User: What surface does this antibody Fv cover on the SCP domain-containing protein of Trichostrongylus colubriformis?

Target: MLLIVGVLAVFLTKTSAQDTNLQIDANTTTILMPELNSTFAKLNEKWGFKPIWDENITREALQEAIHQKSTMADFKILRKRAYMKSLRNETTMDKKVEKALRHRLMIAQTLPHHLPKFSHYGCNGIYNTTGRQDVLTVACLYRNNK

Starting design: VH: QVQLVQSGAEVKKPGSSVKVSCKASGGTFGGLPVSWVRQAPGQGLEWMGWIVPEEGYANYAQKFQGRVIITADESSNTAYMELNSLKSEDTAVYYCAKEEDDYDDDSDDDHDEYKEIWGQGTMVTVSS VL: DIVLTQTPLSLPVSLGDQASISCRSSQSVVDKDGDNRLHWYLQKPGQSPKLLIYKASNRASGVPDRFSGSGSGTDFTLKISRVEAEDLGVYFCSQNLLPTPRTFGAGTKLELK

Modelled complex:
């Protein structure tokens, strides 16, 4: 086991899992936050209504990514993508996340009556290597108020 | 591979309603839109609206606003288009179509592949 | 709404001819990523439309390399370098620039002389 990877994954997993009562295997699962925060923010600024980032909603987004349909929000994006293990390093995690969210955020521009225009958001996800393919799961939650 | 299977042909009287179903087989709709497009005999394609099934909200073309209802049932993996107050000019083949989230990135290029799948079409005939 | 104007509406050919079809949009179809949200379809009789070219110039999977698309912004062209019998049918352009409603060109019927 890679001690450095185990220590970082355990720290990130412990913080997020303790807040959401979630079980994550640090050896096979990478939590996307906080490392991907700038990528999530950039995507929401470009394609969204410039929502305000919220730490608590981000924590709930991790819960949603692990247990789909386990959270409530005024609007949700949930994306699941599989990657062949042999191609794992062909793209960066930033690029994988961008490709998972970009089109769905573009669609969000068609929500004149449902998506809060001046609300808060949080995004998170997991990259899981347990199965035959790697699986990226990304969730973004949007609310009118915290 | 995902396929879209639509309900069968219907013959309807003016003033009635029709509800066409579109079932995803071999997969799910995912988080991408399902569109409804119609084609009158000998004519072009006309977009009616779409729905994102996971969120359950729909957008409609202005021409059909107030007459069309697009819904989805995530548990049955089925989308529906209901057209009310039928007129003879509503005689058409009705298609469902969806974008497919098929990401095959064997290289480090930035272009996103765009894919669509279409149902087989449902003929709706409106006659007295 | 974005209007797509196709020309010609009918294109009679002999097998082996080159064919060229134009699609012009009433406004730019370039999205925030710089992609041309303009696509080409072939519809054969009794069939649903099939995607040929996406984002102006990219061939869909399984589409022969005799098909090519070009153009940007408002002016787009589909070319077939050597028409084969299986290429006969109606060609449509379509734009899906969000948030505007999706629209289609009127179609171009590719048919034998």
């Amino acid at each position: 086991m890679l001690l450095i990877v185990g220590v970082l994954a355990v720290f990130l997993t412990k913080t997020s899992a303790q807040d959401t009562n979630l079980q994550i295997d640090a050896n096979t699962t990478t939590i996307l936050m906080p490392e991907l925060n700038s990528t999530f923010a950039k995507l929401n600024e470009k394609w969204g209504f410039k929502p305000i980032w919220d730490e608590n909603i981000t924590r709930e987004a991790l819960q949603e990514a692990i247990h789909q349909k386990s959270t409530m929000a005024d609007f949700k994006i949930l994306r699941k993508r599989a990657y062949m293990k042999s191609l794992r390093n062909e793209t960066t995690m930033d690029k994988k996340v961008e490709k998972a969210l970009r089109h769905r955020l573009m669609i969000a521009q068609t929500l004149p009556h449902h998506l809060p225009k001046f609300s808060h958001y949080g995004c998170n996800g997991i990259y899981n290597t347990t199965g035959r393919q790697d699986v990226l799961t990304v969730a973004c939650l949007y609310r009118n108020n915290k | 591979q995902v396929q879209l299977v639509q309900s069968g042909a219907e013959v309807k009287k003016p003033g009635s309603s029709v509800k066409v179903s579109c079932k995803a087989s071999g997969g799910t709709f995912g988080g991408l839109p399902v569109s409804w497009v119609r084609q009158a005999p000998g004519q072009g394609l006309e977009w009616m609206g779409w729905i994102v099934p996971e969120e359950g909200y729909a957008n409609y073309a202005q021409k059909f606003q107030g007459r069309v209802i697009i819904t989805a049932d995530e548990s049955s993996n089925t989308a529906y288009m209901e057209l009310n107050s039928l007129k003879s000019e509503d005689t058409a083949v009705y298609y469902c179509a969806k974008e497919e989230d098929d990401y095959d990135d064997d290289s480090d290029d930035d272009h996103d592949e765009y894919k669509e799948i279409w149902g087989q079409g449902t003929m709706v005939t409106v006659s007295s | 709404d974005i209007v797509l104007t196709q020309t010609p509406l009918s294109l009679p050919v002999s097998l082996g001819d080159q064919a060229s079809i134009s699609c012009r949009s009433s406004q730019s179809v370039v999205d925030k990523d710089g992609d041309n949200r303009l696509h080409w379809y072939l519809q054969k009789p009794g069939q649903s439309p099939k995607l040929l070219i996406y984002k102006a110039s990219n061939r869909a999977s399984g589409v022969p390399d005799r098909f090519s698309g070009s153009g940007s912004g408002t002016d787009f062209t589909l070319k077939i370098s050597r028409v084969e019998a299986e290429d006969l049918g109606v060609y449509f352009c379509s734009q899906n620039l969000l948030p505007t409603p999706r629209t289609f060109g009127a179609g171009t019927k590719l048919e034998l002389k």

Expert: It covers a helical face and neighbouring strand, rich in lysine and arginine, with a hydrophobic patch around Met106 and Ile107. Every structure and outcome here is a computed prediction, not a measurement. Numbering is sequential along each chain; antibody residues are marked heavy or light, and unmarked ones are the target's.

User: Heavy Asp101 pairs with Arg79 and Arg81; light Lys32 contacts Lys46 and Trp47. If we change heavy aspartate 101 and light lysine 32 to tyrosine, do we lose affinity?

Expert: Yes, predicted affinity falls. The pose shifts, with heavy Tyr101 on His103 and light Tyr32 on Met106. These contacts probably cannot replace the lost salt bridges and hydrogen bonds.

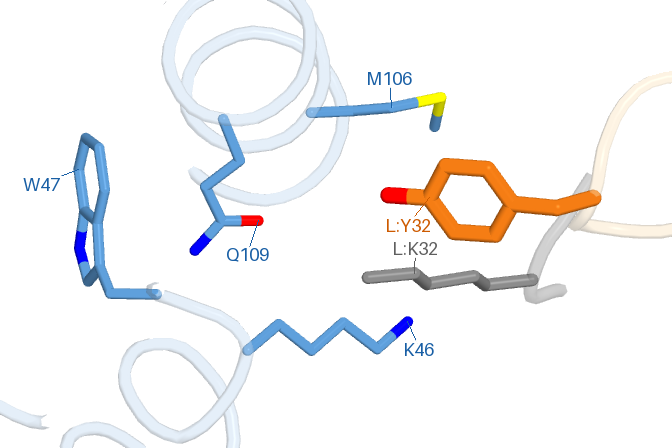
Light lysine 32 to tyrosine near Lys46, Trp47 and Met106, with the old side chain gray, the new orange and the target blue. These views use one predicted model apiece and draw its polar contacts as dashes; the text counts only contacts that most of the models share.

User: Heavy Leu32 rests on His103, light Pro99 on Gln109 and Thr110. Before I order heavy leucine 32 to glutamine with light proline 99 to threonine, do they hurt binding?

Expert: Yes, modelled binding suffers. Both polar replacements merely graze the target, suggesting lost packing.

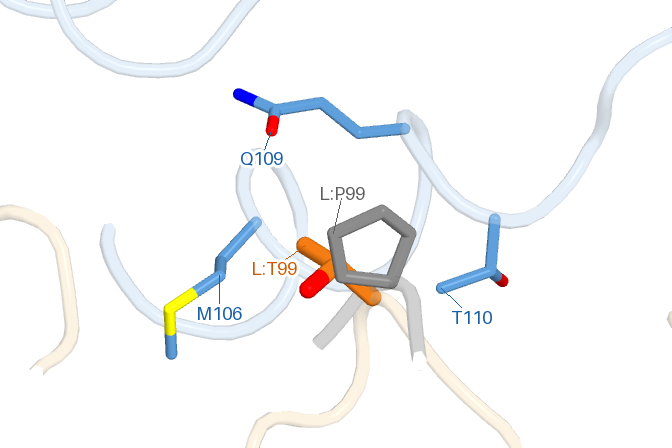
Light proline 99 to threonine near Met106, Gln109 and Thr110.

User: In heavy CDR3, Asp101 bridges Arg79 and Arg81, while heavy Tyr103 lies against Arg81 and Lys99. How does heavy aspartate 101 to glutamate with heavy tyrosine 103 to aspartate rank?

Expert: Above the parent sequence in predicted binding, so both carry forward. In a shifted pose, heavy Glu101 bridges Arg79 and Arg104, and heavy Asp103 also pairs with Arg79. Longer reach and extra negative charge plausibly suit this arginine cluster.

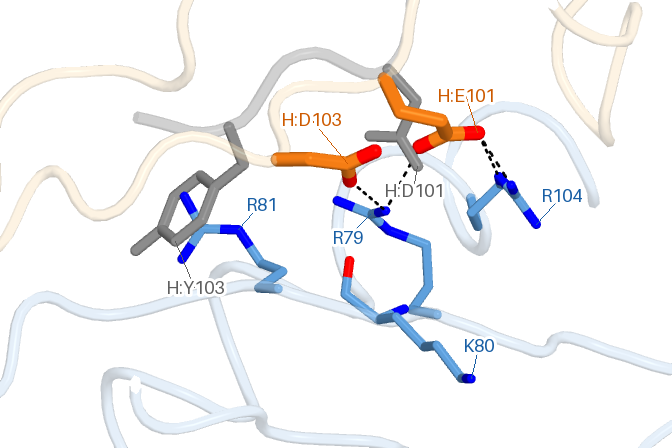
Heavy aspartate 101 to glutamate and tyrosine 103 to aspartate near Arg79, Arg81 and Arg104, with the old binder overlaid on the new pose.

User: Heavy Leu32 touches His103, and heavy Glu101 holds both arginines. Is heavy leucine 32 to tryptophan with heavy glutamate 101 to aspartate likely to be harmful?

Expert: Yes, it is predicted to be. Both new residues lie against His103, and heavy 101 loses its salt bridges. Aspartate may be too short here, though tryptophan could also contribute.

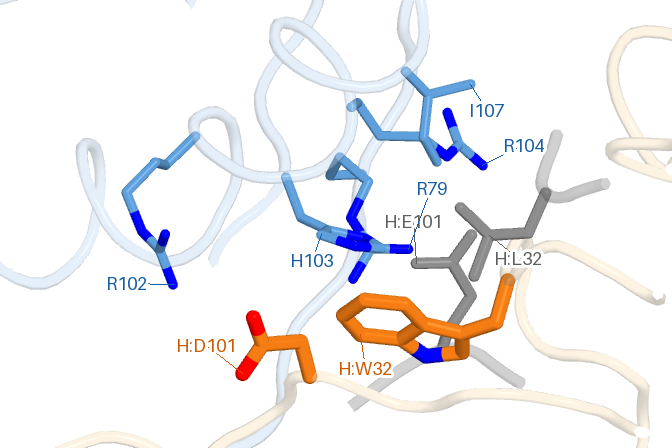
Heavy leucine 32 to tryptophan and glutamate 101 to aspartate near Arg79, His103 and Arg104.

User: Heavy Asp109 grazes Thr91; light Lys32 hydrogen-bonds to Lys46. Heavy aspartate 109 to glycine with light lysine 32 to tyrosine: keep or toss?

Expert: Toss; computed binding worsens. The glycine still grazes Thr91, while the tyrosine moves to Met106, and light Asp33 loses Lys46 and Trp47. Disturbing light CDR1 seems the likelier cause.

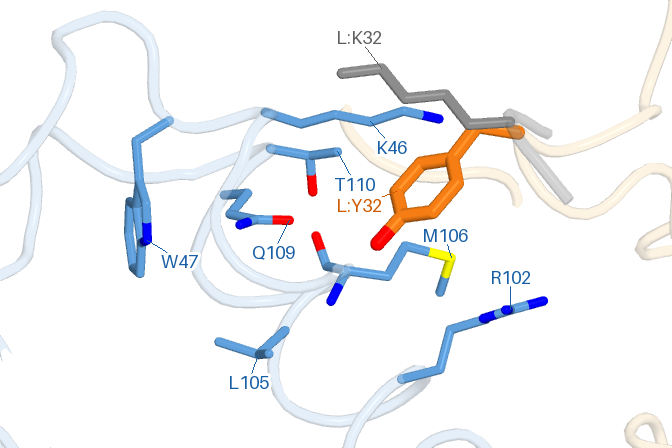
Light lysine 32 to tyrosine near Lys46, Trp47 and Met106.

User: Heavy Pro33 sits on Ile107, and heavy Asp103 pairs with Arg79. Do we lose affinity with heavy proline 33 to tyrosine and heavy aspartate 103 to arginine?

Expert: Yes, predicted affinity drops. The tyrosine keeps Ile107, but the arginine finds no stable partner, probably repelled by the basic surface.

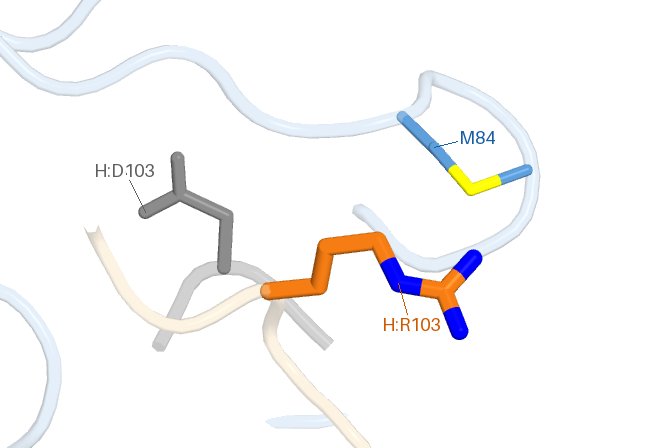
Heavy aspartate 103 to arginine with Met84, the old binder overlaid on the new pose.

User: Heavy Gly31 brushes Arg104; heavy Glu99 hydrogen-bonds to His103. Before I order heavy glycine 31 to phenylalanine with heavy glutamate 99 to methionine, do they hurt?

Expert: Yes, predicted binding suffers. Phenylalanine covers His103 and Arg104, but methionine only skims Ile107, and heavy Glu101 loses both salt bridges. The pair apparently disrupts a polar network.

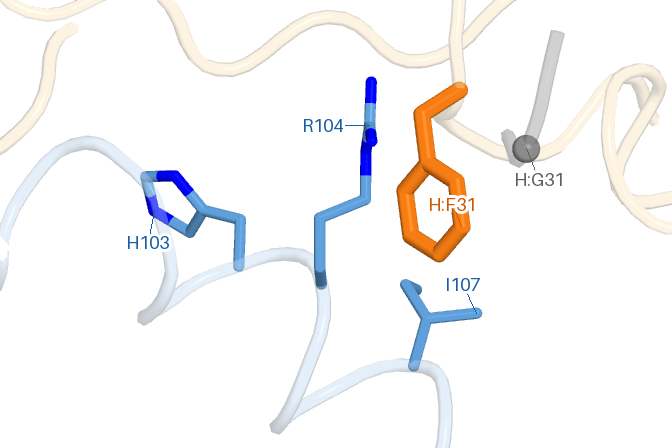
Heavy glycine 31 to phenylalanine near His103, Arg104 and Ile107.

User: Heavy Tyr57 leans on Leu111; heavy Asp112 pairs with Arg102. Where does changing heavy tyrosine 57 and heavy aspartate 112 to glutamine rank?

Expert: Below the parent sequence in modelled binding. Heavy Gln57 touches Pro112 instead, and heavy Gln112 meets Arg102 without a salt bridge. Losing either the ring or the charge could be responsible.

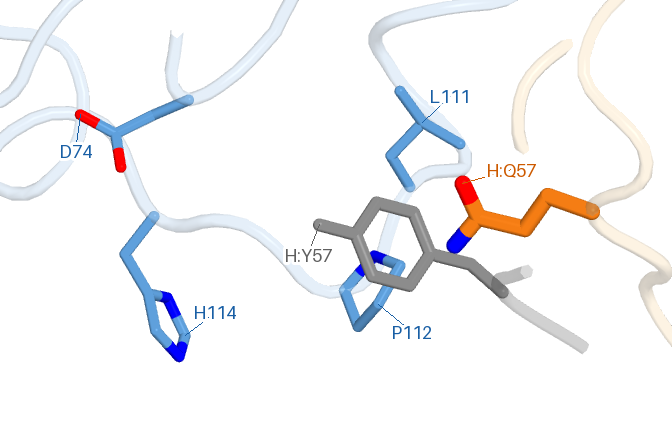
Heavy tyrosine 57 to glutamine near Leu111, Pro112 and His114.

User: Heavy Glu55 lies against Phe75, light Arg37 against Met106. Is heavy glutamate 55 to glutamine with light arginine 37 to tryptophan likely to be harmful?

Expert: No, it is predicted to help, and both join the parent sequence. Glutamine keeps Phe75 and hydrogen-bonds to the Lys76 backbone, while tryptophan covers His103 and Met106. The amide's hydrogen-bond donor, the broader ring and the removal of a positive charge may all contribute.

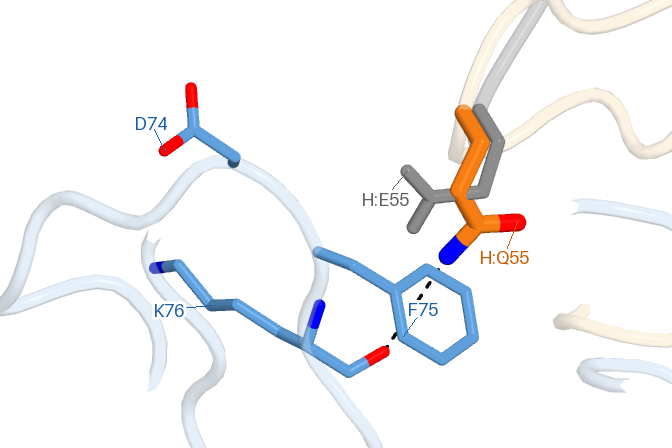
Heavy glutamate 55 to glutamine near Asp74, Phe75 and Lys76.

User: Heavy Tyr57 now touches Leu111 and His114; heavy Asp112 still pairs with Arg102. Heavy tyrosine 57 to lysine with heavy aspartate 112 to glutamine: keep or toss?

Expert: Toss; predicted binding worsens. Lysine retains only His114, and glutamine turns to Lys99, bonding with its backbone. Again, the lost ring and lost salt bridge are both suspects.

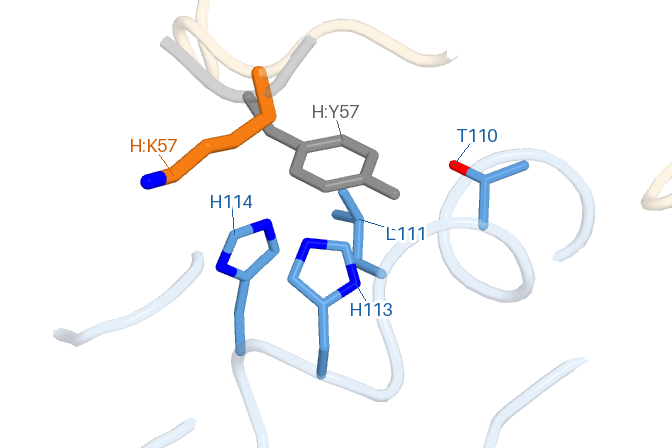
Heavy tyrosine 57 to lysine near Leu111 and His114.

User: Heavy Val52 hardly reaches Ile107; light Lys32 contacts Lys46 and Trp47. If we make heavy valine 52 to phenylalanine and light lysine 32 to tryptophan, do we lose affinity?

Expert: Yes, computed affinity falls. Phenylalanine reaches Ile107 and Leu111. Tryptophan touches Lys46, Arg102 and Met106, but gives up Trp47 and the backbone hydrogen bond, and light Asp33 loses Lys46 and Trp47. Aromatics at light 32 seem to unsettle this loop.

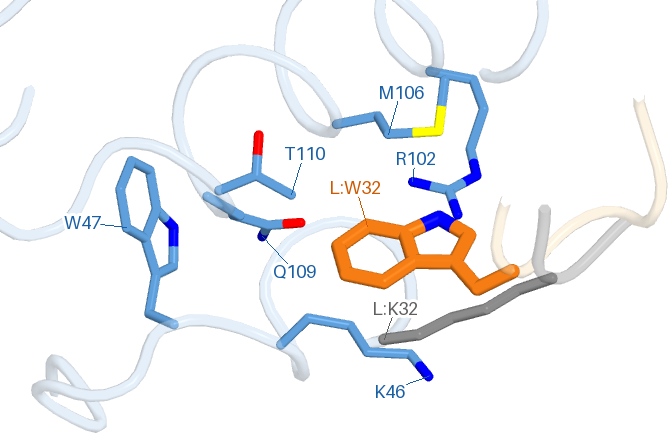
Light lysine 32 to tryptophan near Lys46, Trp47, Arg102 and Met106.

User: Heavy Val52 only skims Ile107, and heavy Ser107 has no lasting contact. Before I order heavy valine 52 to isoleucine with heavy serine 107 to aspartate, do they hurt?

Expert: No, they improve predicted binding, and both carry forward. Isoleucine nestles against Ile107 and Leu111, and heavy Tyr57 gains Phe75 and a hydrogen bond to the Asp74 backbone. The aspartate just brushes Leu87. Fuller packing is a plausible reason, though the added charge may help.

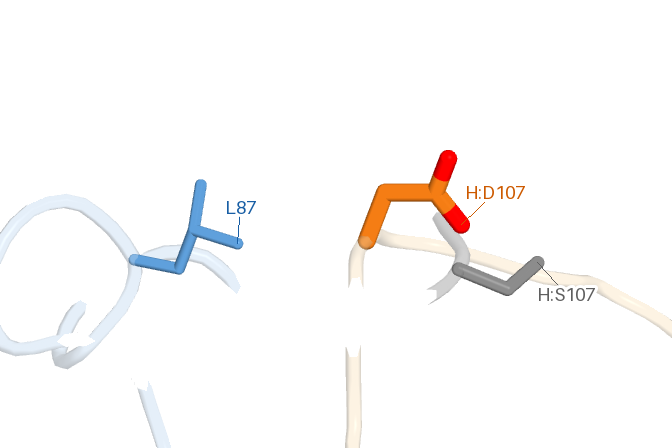
Heavy serine 107 to aspartate near Leu87.

User: Heavy Glu101 bridges Arg79 and Arg104, and heavy Asp103 shares Arg79. How does heavy glutamate 101 to tyrosine with heavy aspartate 103 to tryptophan rank?

Expert: Below the parent sequence in predicted binding. Tyrosine settles on His103 and Ile107, while tryptophan makes no steady contact. Heavy Asp102 takes over both arginines, but apparently cannot compensate for two lost acids.

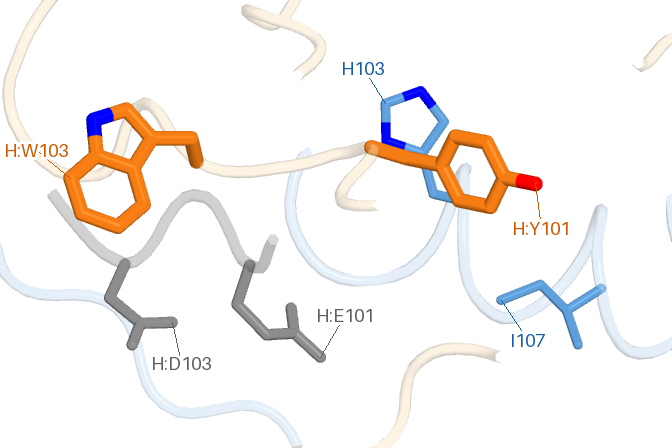
Heavy glutamate 101 to tyrosine and aspartate 103 to tryptophan near His103 and Ile107, with the old binder overlaid on the new pose.

User: Heavy Asp105 pairs with Arg81 and Lys99; light Leu98 touches Met106, Ile107 and Thr110. Is heavy aspartate 105 to asparagine with light leucine 98 to phenylalanine likely to be harmful?

Expert: Yes, harm is predicted. Asparagine trades its salt bridges for hydrogen bonds with Ala82, Met84 and Gln133. Phenylalanine loses steady contact, perhaps fitting poorly where leucine sat.

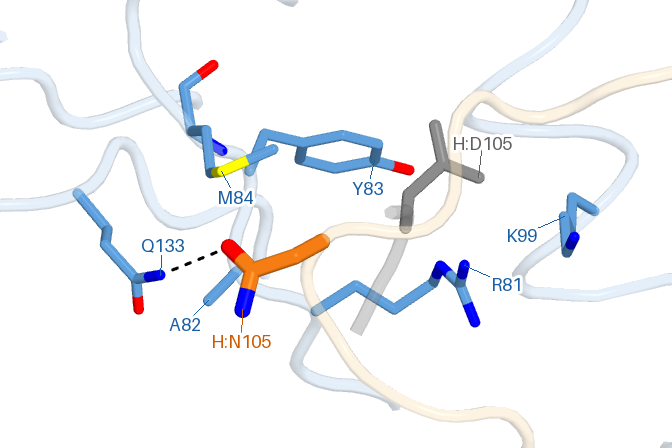
Heavy aspartate 105 to asparagine near Arg81, Ala82, Met84, Lys99 and Gln133.

User: Heavy Gln55 contacts Phe75 and the Lys76 backbone; light Asp31 rests on Trp47. Heavy glutamine 55 to arginine with light aspartate 31 to serine: keep or toss?

Expert: Toss; predicted binding is far worse. Arginine keeps Phe75 but loses the hydrogen bond, and serine leaves Trp47, barely reaching Met106. Heavy Tyr57 and heavy Asn59 lose their hydrogen bonds too. Both changes make the antibody more positive, which probably suits this surface badly.

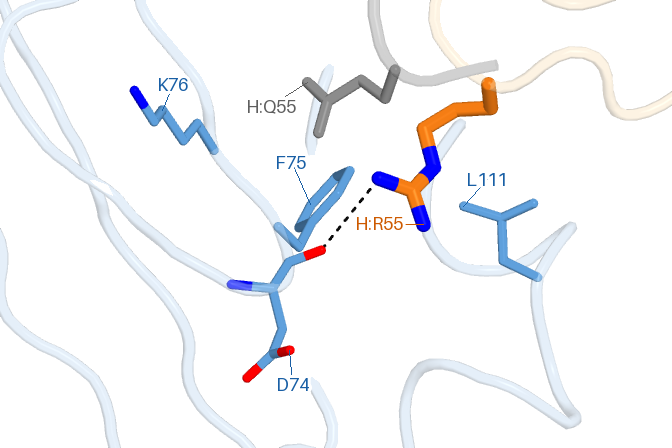
Heavy glutamine 55 to arginine near Asp74, Phe75 and Lys76.

User: Heavy Glu101 pairs with Arg79 and Arg104; light Pro99 touches Gln109 and Thr110. Do we lose affinity with heavy glutamate 101 to glutamine and light proline 99 to leucine?

Expert: Yes, modelled affinity falls. Glutamine touches Arg79 and His103 and hydrogen-bonds to Arg104, but forms no salt bridge. Leucine keeps only Gln109. Charge likely matters alongside length at heavy 101, though the lost proline may contribute.

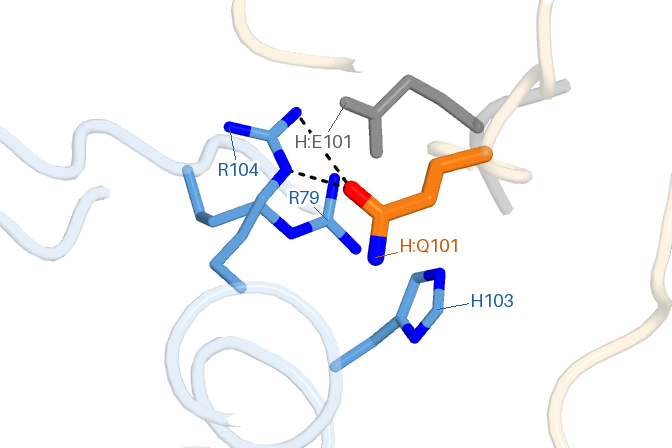
Heavy glutamate 101 to glutamine near Arg79, His103 and Arg104.

User: Which design is best overall?

Expert: The one carrying heavy Ile52, Gln55, Glu101, Asp103 and Asp107 with light Trp37. Its predicted binding is far better than the starting design's, with a confidently modelled interface.

Final design: VH: QVQLVQSGAEVKKPGSSVKVSCKASGGTFGGLPVSWVRQAPGQGLEWMGWIIPEQGYANYAQKFQGRVIITADESSNTAYMELNSLKSEDTAVYYCAKEEEDDDDDDDDDHDEYKEIWGQGTMVTVSS VL: DIVLTQTPLSLPVSLGDQASISCRSSQSVVDKDGDNWLHWYLQKPGQSPKLLIYKASNRASGVPDRFSGSGSGTDFTLKISRVEAEDLGVYFCSQNLLPTPRTFGAGTKLELK

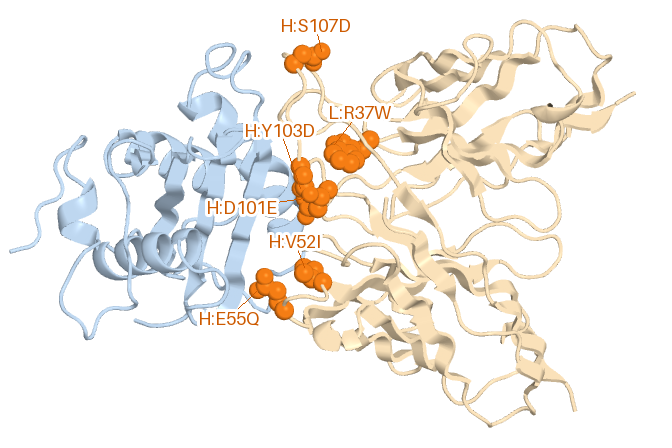
The final complex, with the target pale blue, the binder pale orange and side chains that differ from the start as orange spheres.

User: What does this target want from a binder?

Expert: The predictions favor an acidic heavy CDR3: glutamate at 99 for His103, glutamate at 101 and aspartates at 102, 103, 105 and 112 for Arg79, Arg81, Lys99, Arg102 and Arg104. They favor close packing along Met106 to Leu111, from heavy Pro33, Trp50, Ile52 and Tyr57 and light Trp37, Leu98 and Pro99. At the edges, heavy Gln55 and light Lys32 bond to the target's backbone, and light Asp33 pairs with Lys46 and Arg102.

They disfavor neutralizing those heavy CDR3 acids, adding positive charge, and placing aromatics at light 32. Since every change comes paired with another, each single-position preference remains an inference.